Student: An arginine sits beside a leucine on a loop of our target, a bacterial Pleckstrin homology domain-containing protein from Mycobacteriaceae. How does a nanobody meet it?

The target is: MAELRRDGDQLEVRLTVTEKIAGLRGNIRVPASAVAAVAVADQPLSAVAGVRAPGLHLPGRTKIGTWRHAGRKTFAVARRGVPAIRVDLVGQRYDRLVISQPDAATVAEALG

The starting nanobody is: EVQLVESGGGLVQAGGSLRLSCVASGIDIEDASLAWYRQPPGNERDWVATIFLGLTQYADSVKGRFTVSRDNAKNTLYLQMNSLEPEDTATYYCWDEDDDIWGQGTLVTVSS

Predicted structure:
């Protein structure tokens, strides 16, 4: 599964090969200093708004890739039943990251 | 230094065709996640198409009419636009998703 992790002064979203194919992009790195807010989304699919541009959408189950809504971009690896780390960013190519992972609460607390 | 330079824009009649080019330097496009975006007059940039590792995906509004491709020997990304409509009028940009680098844009005007 995808993993959002801190790597020095950067945050990295590490994607599996399958997730890179589904989202049509490689891993994502952003400055840790760009984080404006961190939360846990218990309903990860609802945290990803807008239209796919590009990515995989299995309705009610999975959103992987880029979503655009009201001029904002979200990168998601969102899976039903797996709480996600939601990260709001300032001045980055994505305004939000939504990454489902089993330890979301622990990671969100460590980033917060 | 990574640079992207778009060309091929111009005035074309509805129903016509046009091919845009995006010449890259400072990166190898073969492994990159590259996208075309367009910005209609007075509007936000909208996603058009993405290519990554031979995989392609298109916005619904252009699917079946536009084709993204690349020529690795020339380090060039292409957008073949067929069956053009006045609603396709926009400045077209190429974007290197990995480095967050945009080209300067090339204007396409589709007259009725």
């Amino acid at each position: 599964m995808a993993e959002l992790r801190r790597d020095g002064d950067q945050l990295e979203v590490r994607l599996t090969v399958t997730e890179k194919i589904a989202g049509l992009r490689g891993n994502i790195r952003v400055p840790a200093s760009a984080v404006a807010a961190v939360a846990v989304a218990d309903q990860p699919l609802s945290a990803v708004a807008g239209v796919r541009a590009p990515g995989l959408h299995l309705p009610g189950r999975t959103k992987i890739g880029t979503w655009r809504h009201a001029g904002r971009k979200t990168f998601a690896v969102a899976r039903r039943g797996v709480p996600a780390i939601r990260v709001d960013l300032v001045g980055q190519r994505y305004d939000r990251l939504v990454i489902s992972q089993p330890d979301a609460a622990t990671v969100a607390e460590a980033l917060g | 230094e990574v640079q992207l330079v778009e060309s091929g824009g111009g005035l074309v009649q509805a129903g016509g065709s046009l091919r845009l080019s995006c010449v890259a330097s400072g990166i190898d496009i073969e492994d990159a996640s590259l996208a075309w975006y367009r910005q209609p007059p007075g509007n936000e940039r909208d996603w058009v198409a993405t290519i990554f590792l031979g995989l392609t995906q298109y916005a619904d509004s252009v699917k079946g009419r536009f084709t993204v491709s690349r020529d690795n020997a020339k380090n060039t990304l292409y957008l073949q636009m067929n069956s053009l409509e006045p609603e396709d009028t926009a400045t077209y940009y190429c974007w290197d998703e990995d480095d967050d680098i945009w080209g300067q844009g090339t204007l396409v005007t589709v007259s009725s």

Tutor: Every structure and binding effect here is inferred by computation, not observed. Numbering is sequential along each chain, not by an antibody scheme. That arginine is the target's R25, and the binder's E97 and D98 form salt bridges with it. The binder's CDR2 loop lies against the target's L24 and P54, and its CDR3 reaches the target's R93.

Student: Does Q57→T with E97→R make the binder bind better?

Tutor: No, predicted binding is far worse, with no reliable pose. In CDR2, Q57 hydrogen-bonds to the target's R52 and G55 backbone, which shorter threonine may not reach. In CDR3, arginine would set a positive charge against the target's R25. Either could be responsible.

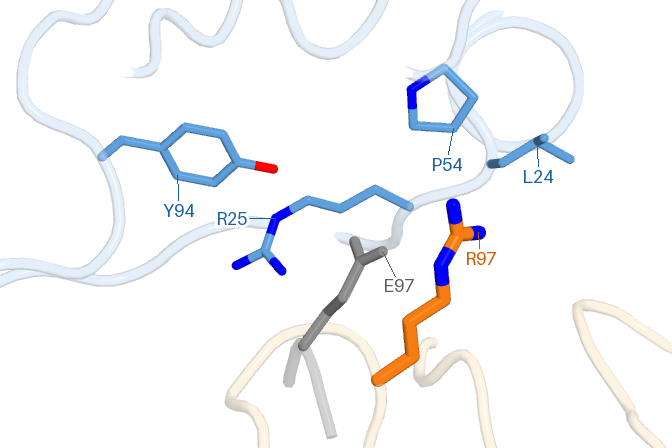
E97→R near target L24, R25, P54 and Y94, with old side chains gray, new ones orange and target residues blue. Here and below, any dashes link polar atoms that lie close in one sampled model; a bond that most other predictions lack is treated as absent in the text.

Student: Is F52→Y with Y58→G likely to make it stickier?

Tutor: Yes, it is predicted to be stickier, and becomes the running best. Tyrosine keeps the ring's packing against the target's K20, L24 and R25, while position 58 makes no lasting contact either way. The binder's K63 also stops sitting near the target's R52, perhaps easing repulsion. Neither substitution can be credited alone.

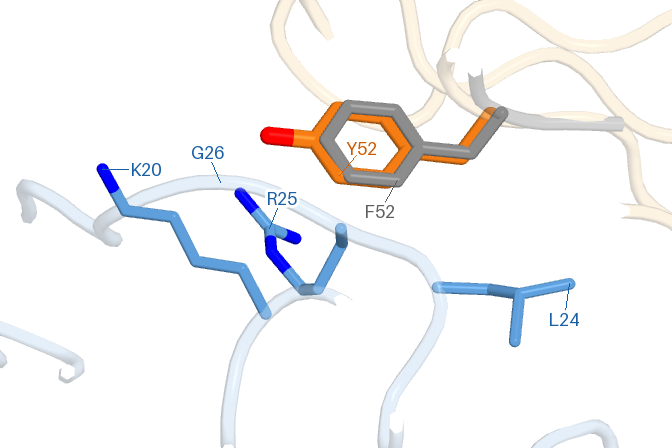
F52→Y among target K20, L24, R25 and G26.

Student: Would E97→D with D100→L strengthen the grip?

Tutor: No, the modelled grip weakens. Aspartate forms salt bridges with the target's R25 and R93, but loses glutamate's packing on R25 and its hydrogen bonds to R93 and Y94. Leucine still rests against R93, without an opposite charge to offer.

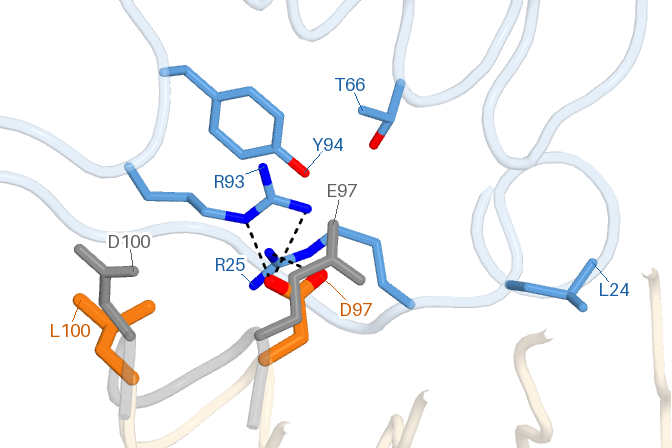
E97→D and D100→L near target R25, R93 and Y94.

Student: Is binding preserved with T50→S and Y52→Q?

Tutor: No, predicted binding is greatly reduced. Serine, a methyl group smaller, only grazes the target's L24 and P54, and glutamine only brushes L24 and R25. The binder's S33 loses its hold on that loop too. Q57 gains contacts, apparently too little to replace the packing.

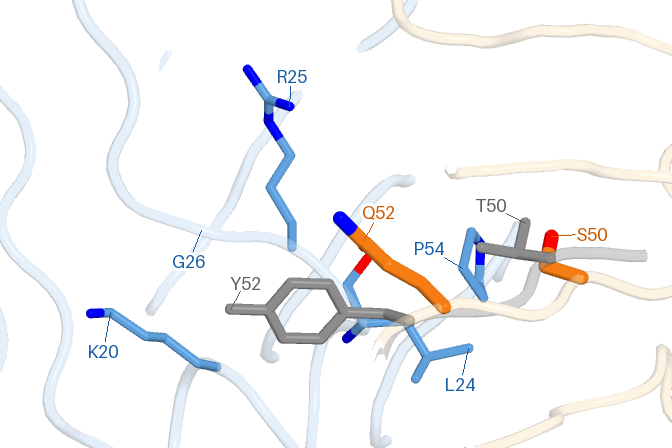
T50→S and Y52→Q near target K20, L24, R25 and P54.

Student: Does E97→D with D100→W improve binding?

Tutor: No, it is predicted to bind worse. Aspartate keeps glutamate's polar contacts this time, though not its packing on the target's R25. Tryptophan spreads from the target's R93 onto G91 and Q92, while the binder's W47 loses touch with the target's R52. A broader contact is no guarantee of a gain.

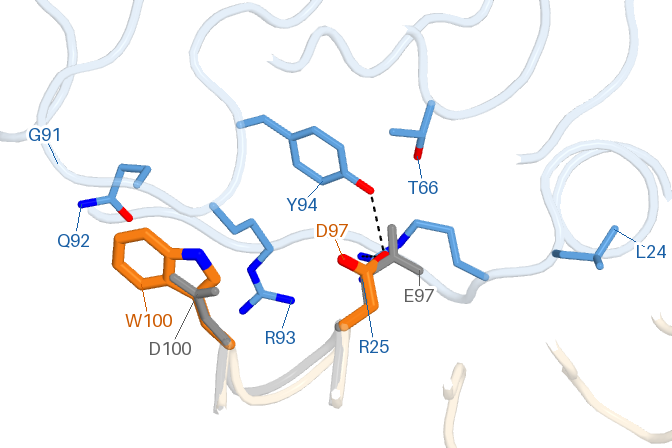
E97→D and D100→W near target R25, G91, Q92, R93 and Y94.

Student: Is A32→D with L55→Y likely to be stickier?

Tutor: Yes, the prediction is stickier, so both join the running best. Tyrosine lies against the target's helical I21, as leucine does, and position 32 in CDR1 has no stable contact before or after. The binder's D98 even loses its salt bridge to the target's R25, so the contacts don't explain the gain.

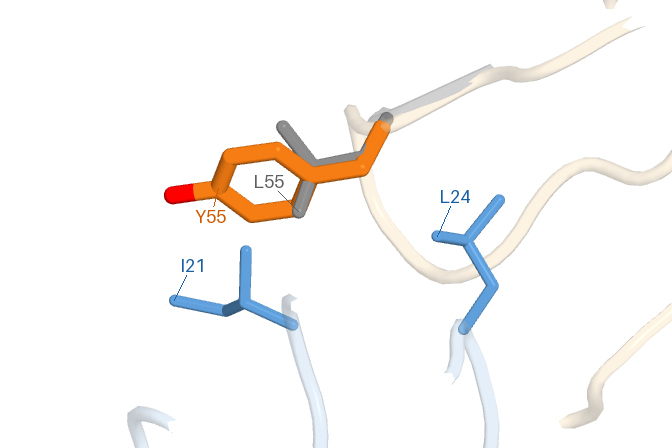
L55→Y beside target I21 and L24.

Student: Would S33→T with T50→R tighten the hold?

Tutor: No, the computed hold is far weaker, and the pose is uncertain. In CDR1, S33 hydrogen-bonds to the target's L24 backbone and sits against R25, where an extra methyl may crowd it. Arginine at 50 would put a long, charged chain against the target's nonpolar L24 and P54.

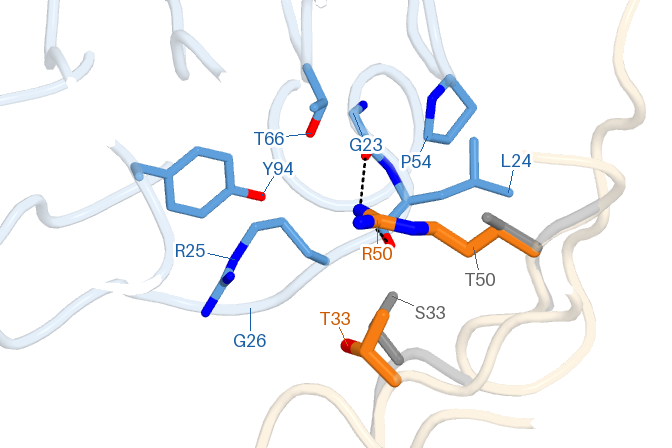
S33→T and T50→R near target L24, R25 and P54.

Student: Does binding survive S33→V with T50→Y?

Tutor: No, it falls sharply in the prediction, and no dependable pose emerges. Valine lacks the hydroxyl that serine offers the target's L24 backbone, and tyrosine may be too bulky for threonine's place against L24 and P54.

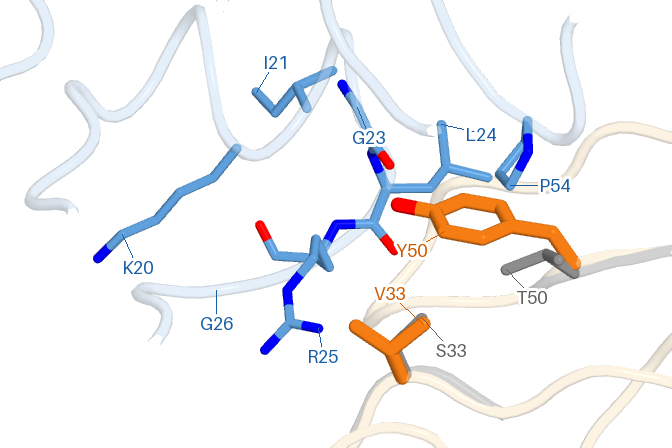
S33→V and T50→Y, laid onto the running best's pose, near target L24, R25 and P54.

Student: Does E97→R with D100→H bind better?

Tutor: No, it is expected to bind far worse. Arginine keeps a hydrogen bond to the target's Y94, but the salt bridge with R25 gives way to neighbouring positive charges, a plausible cause. Histidine adds a hydrogen bond to the target's R93 without rescuing the mutant.

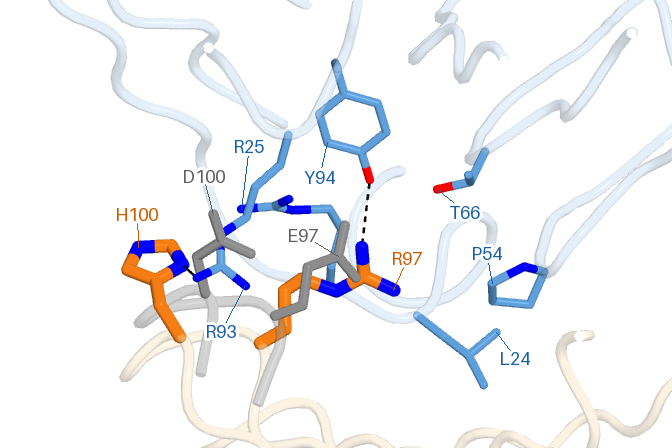
E97→R and D100→H near target R25, R93 and Y94.

Student: Is Y52→T with D99→G likely to stick better?

Tutor: No, it is predicted to be much less sticky, with no settled pose. Threonine probably cannot cover the target's K20, L24 and R25 as the ring does. D99 only skims the target's R93, though glycine could loosen CDR3.

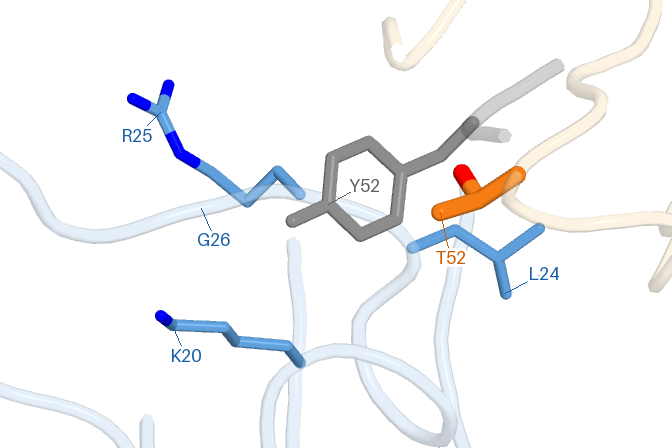
Y52→T beside target K20, L24, R25 and G26.

Student: Would T50→F with Q57→E strengthen the grip?

Tutor: No, the predicted grip weakens greatly, and the binder's placement is doubtful. Phenylalanine suits the target's L24 and P54 chemically but may not fit. Glutamate could attract the target's R52, yet it cannot donate hydrogen bonds as glutamine does.

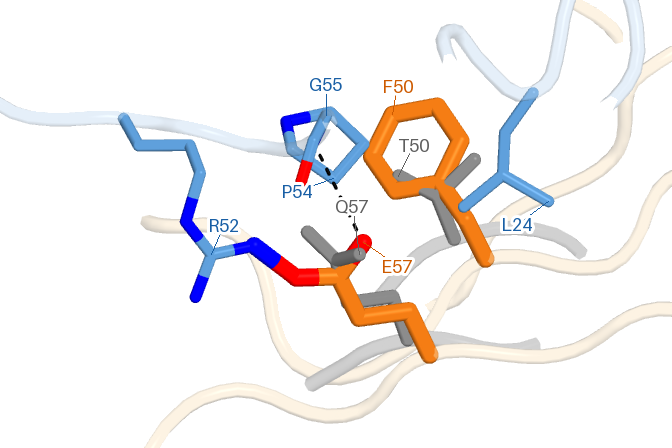
T50→F and Q57→E near target L24, R52, P54 and G55.

Student: Is binding preserved with S33→D and E97→A?

Tutor: No, computed binding drops steeply, without a trustworthy pose. Alanine removes the side chain that engages the target's R25 and Y94. Aspartate at 33 brings a negative charge near R25, but may suit the L24 backbone poorly.

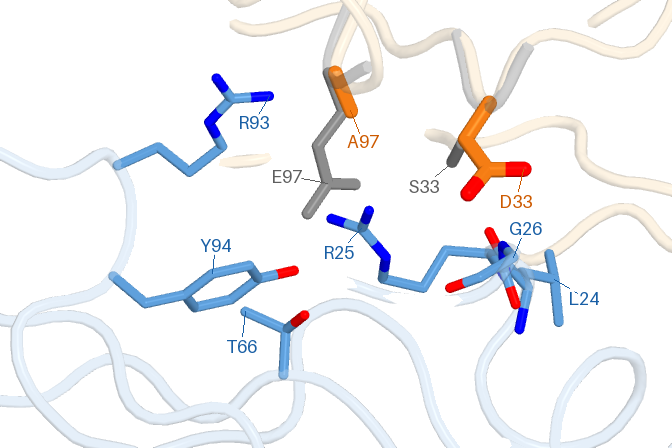
S33→D and E97→A, laid onto the running best's pose, near target L24, R25, R93 and Y94.

Student: Does S33→I with D100→R help it bind?

Tutor: No, the prediction is far worse, and the pose is unresolved. Isoleucine replaces serine's hydrogen bond to the target's L24 with bulk, and arginine would bring a like charge to the target's R93.

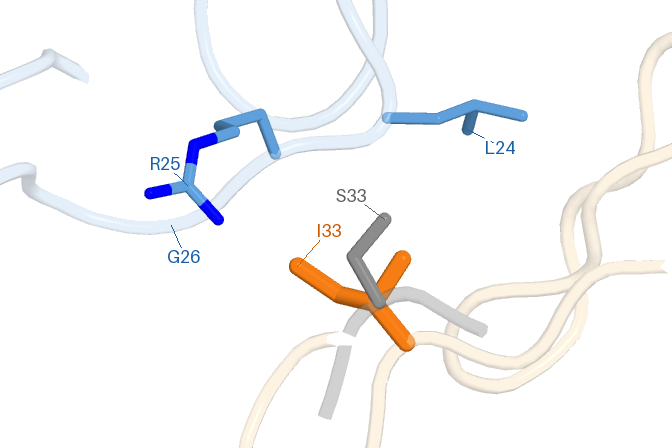
S33→I beside target L24, R25 and G26.

Student: Is Y52→W with D100→R likely to be stickier?

Tutor: No, it is expected to be less sticky. Tryptophan keeps tyrosine's contacts and adds the target's I21. Arginine hydrogen-bonds to the target's R29 backbone and still lies against R93, but the binder's E97 loses its backbone bond to R93. Since D100→R permits a pose here, S33→I looks the likelier source of the previous collapse.

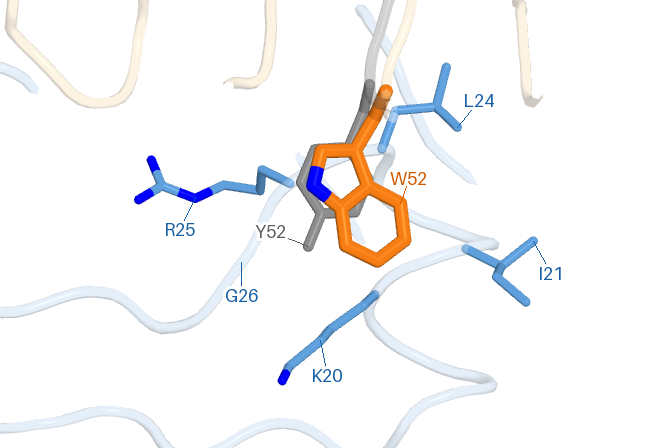
Y52→W among target K20, I21, L24, R25 and G26.

Student: Would E97→H with D100→S firm up the grip?

Tutor: No, the modelled grip loosens. Position 97 keeps only its backbone bond to the target's R93, losing R25 and Y94, and serine hardly reaches R93. The thinner CDR3 contact may explain the decline.

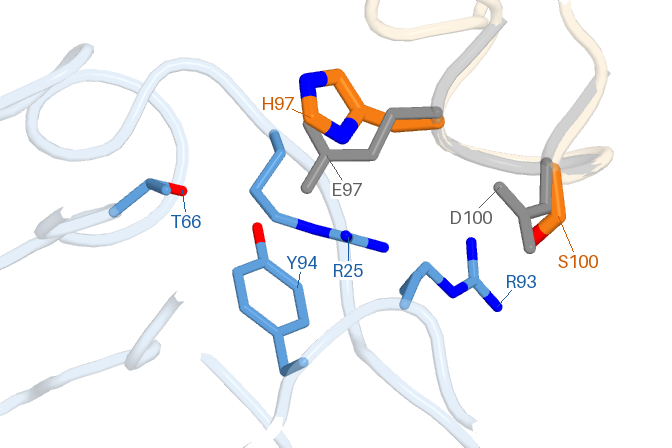
E97→H and D100→S near target R25, R93 and Y94.

Student: Is binding preserved with G54→K and D99→H?

Tutor: Yes, predicted binding is essentially preserved, and the running best stays. The binder's position 54, in CDR2, has no persistent contact with either residue, and 99 only grazes the target's R93. Both seem peripheral.

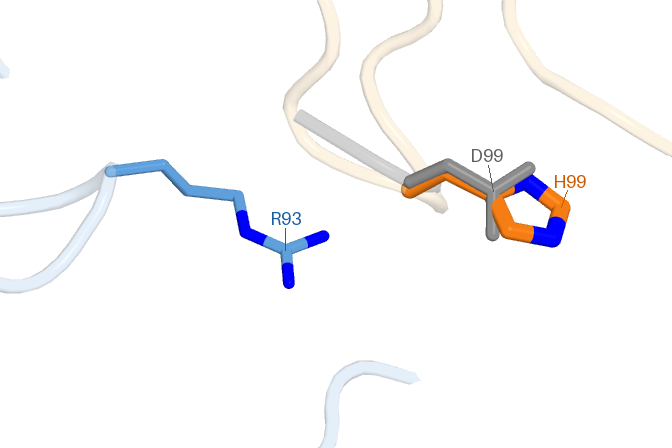
D99→H beside target R93.

Student: Does T50→M with D100→I bind better?

Tutor: No, computed binding is far worse. Methionine still meets the target's L24 and P54, and isoleucine still meets R93. The framework's R45 loses its backbone hydrogen bond to the target's R68, perhaps because the binder shifts, but the contacts say little about so large a drop.

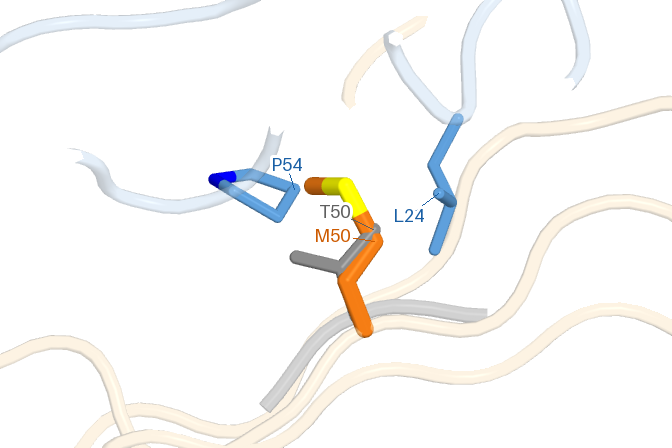
T50→M against target L24 and P54.

Student: Is E97→N with D99→H likely to make it stickier?

Tutor: Yes, it is predicted to be stickier, and becomes the running best. Asparagine trades the salt bridge to the target's R25 for a hydrogen bond, keeping the bonds to Y94 and the R93 backbone. Histidine still only skims R93, and the framework's D46 regains its salt bridge with the target's R68. D99→H changes little when paired with G54→K, which points toward asparagine without isolating it. Evidently 97 need not be charged.

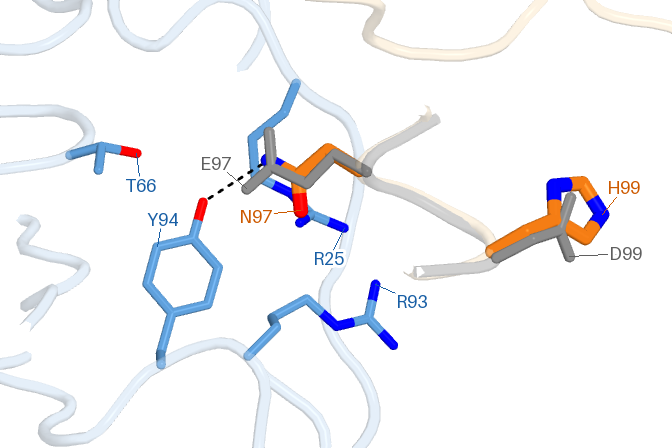
E97→N and D99→H near target R25, R93 and Y94.

Student: Would Y52→H with Y55→R strengthen the hold?

Tutor: No, the predicted hold is far weaker, with no convincing pose. Histidine offers a smaller, more polar ring to the target's K20, L24, R25 and G26. Arginine would replace the ring on the target's I21 with a positive charge on an already basic face.

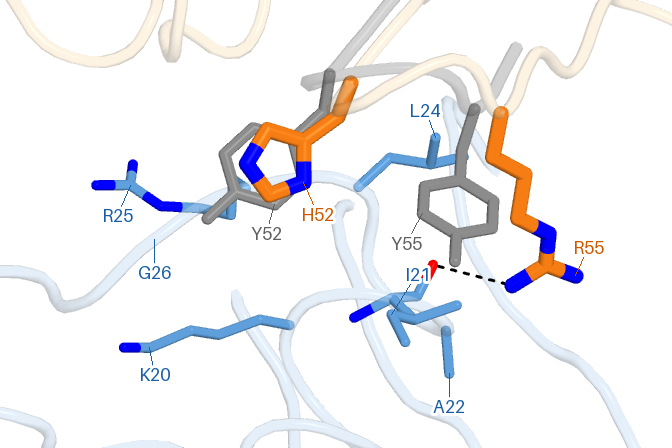
Y52→H and Y55→R near target K20, I21, L24 and R25.

Student: Which design is best overall?

Tutor: The one carrying A32→D, F52→Y, L55→Y, Y58→G, E97→N and D99→H. It is predicted to bind far better than the start, with a confidently modelled interface.

Its sequence is: EVQLVESGGGLVQAGGSLRLSCVASGIDIEDDSLAWYRQPPGNERDWVATIYLGYTQGADSVKGRFTVSRDNAKNTLYLQMNSLEPEDTATYYCWDNDHDIWGQGTLVTVSS

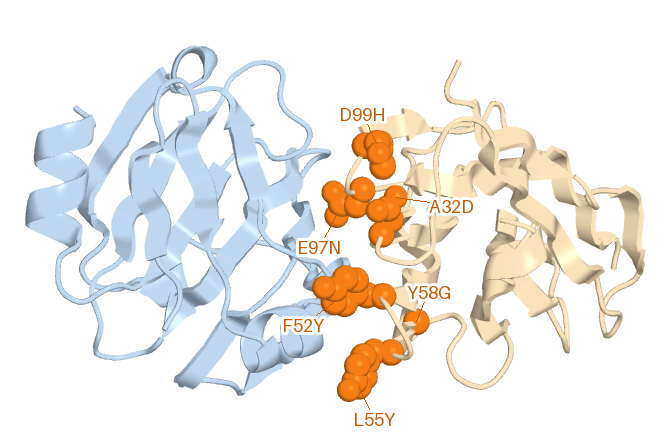
The final complex, with the target pale blue, the binder pale orange and side chains that differ from the start as orange spheres.

Student: So what does this target want from a binder?

Tutor: Substitutions come in pairs, so each preference is an inference. The predictions favor a close fit around the target's L24, R25 and P54: serine at binder position 33 for the backbone hydrogen bond, compact threonine at 50, and a large aromatic ring, preferably tyrosine, at 52. They also favor tyrosine at 55 against the target's I21, and glutamine at 57 bonding to the target's R52 and G55. The framework's W47 covers the target's R52 to P54, and its R45 and D46 engage R68.

In CDR3 they favor a side chain at 97 that bonds to both the target's R25 and Y94, with asparagine in the best design, and aspartate at 100 against R93. Binder positions 54 and 99 look tolerant. They argue against enlarging 33, resizing 50, putting smaller polar residues at 52, and facing the target's R25 or R93 with another arginine.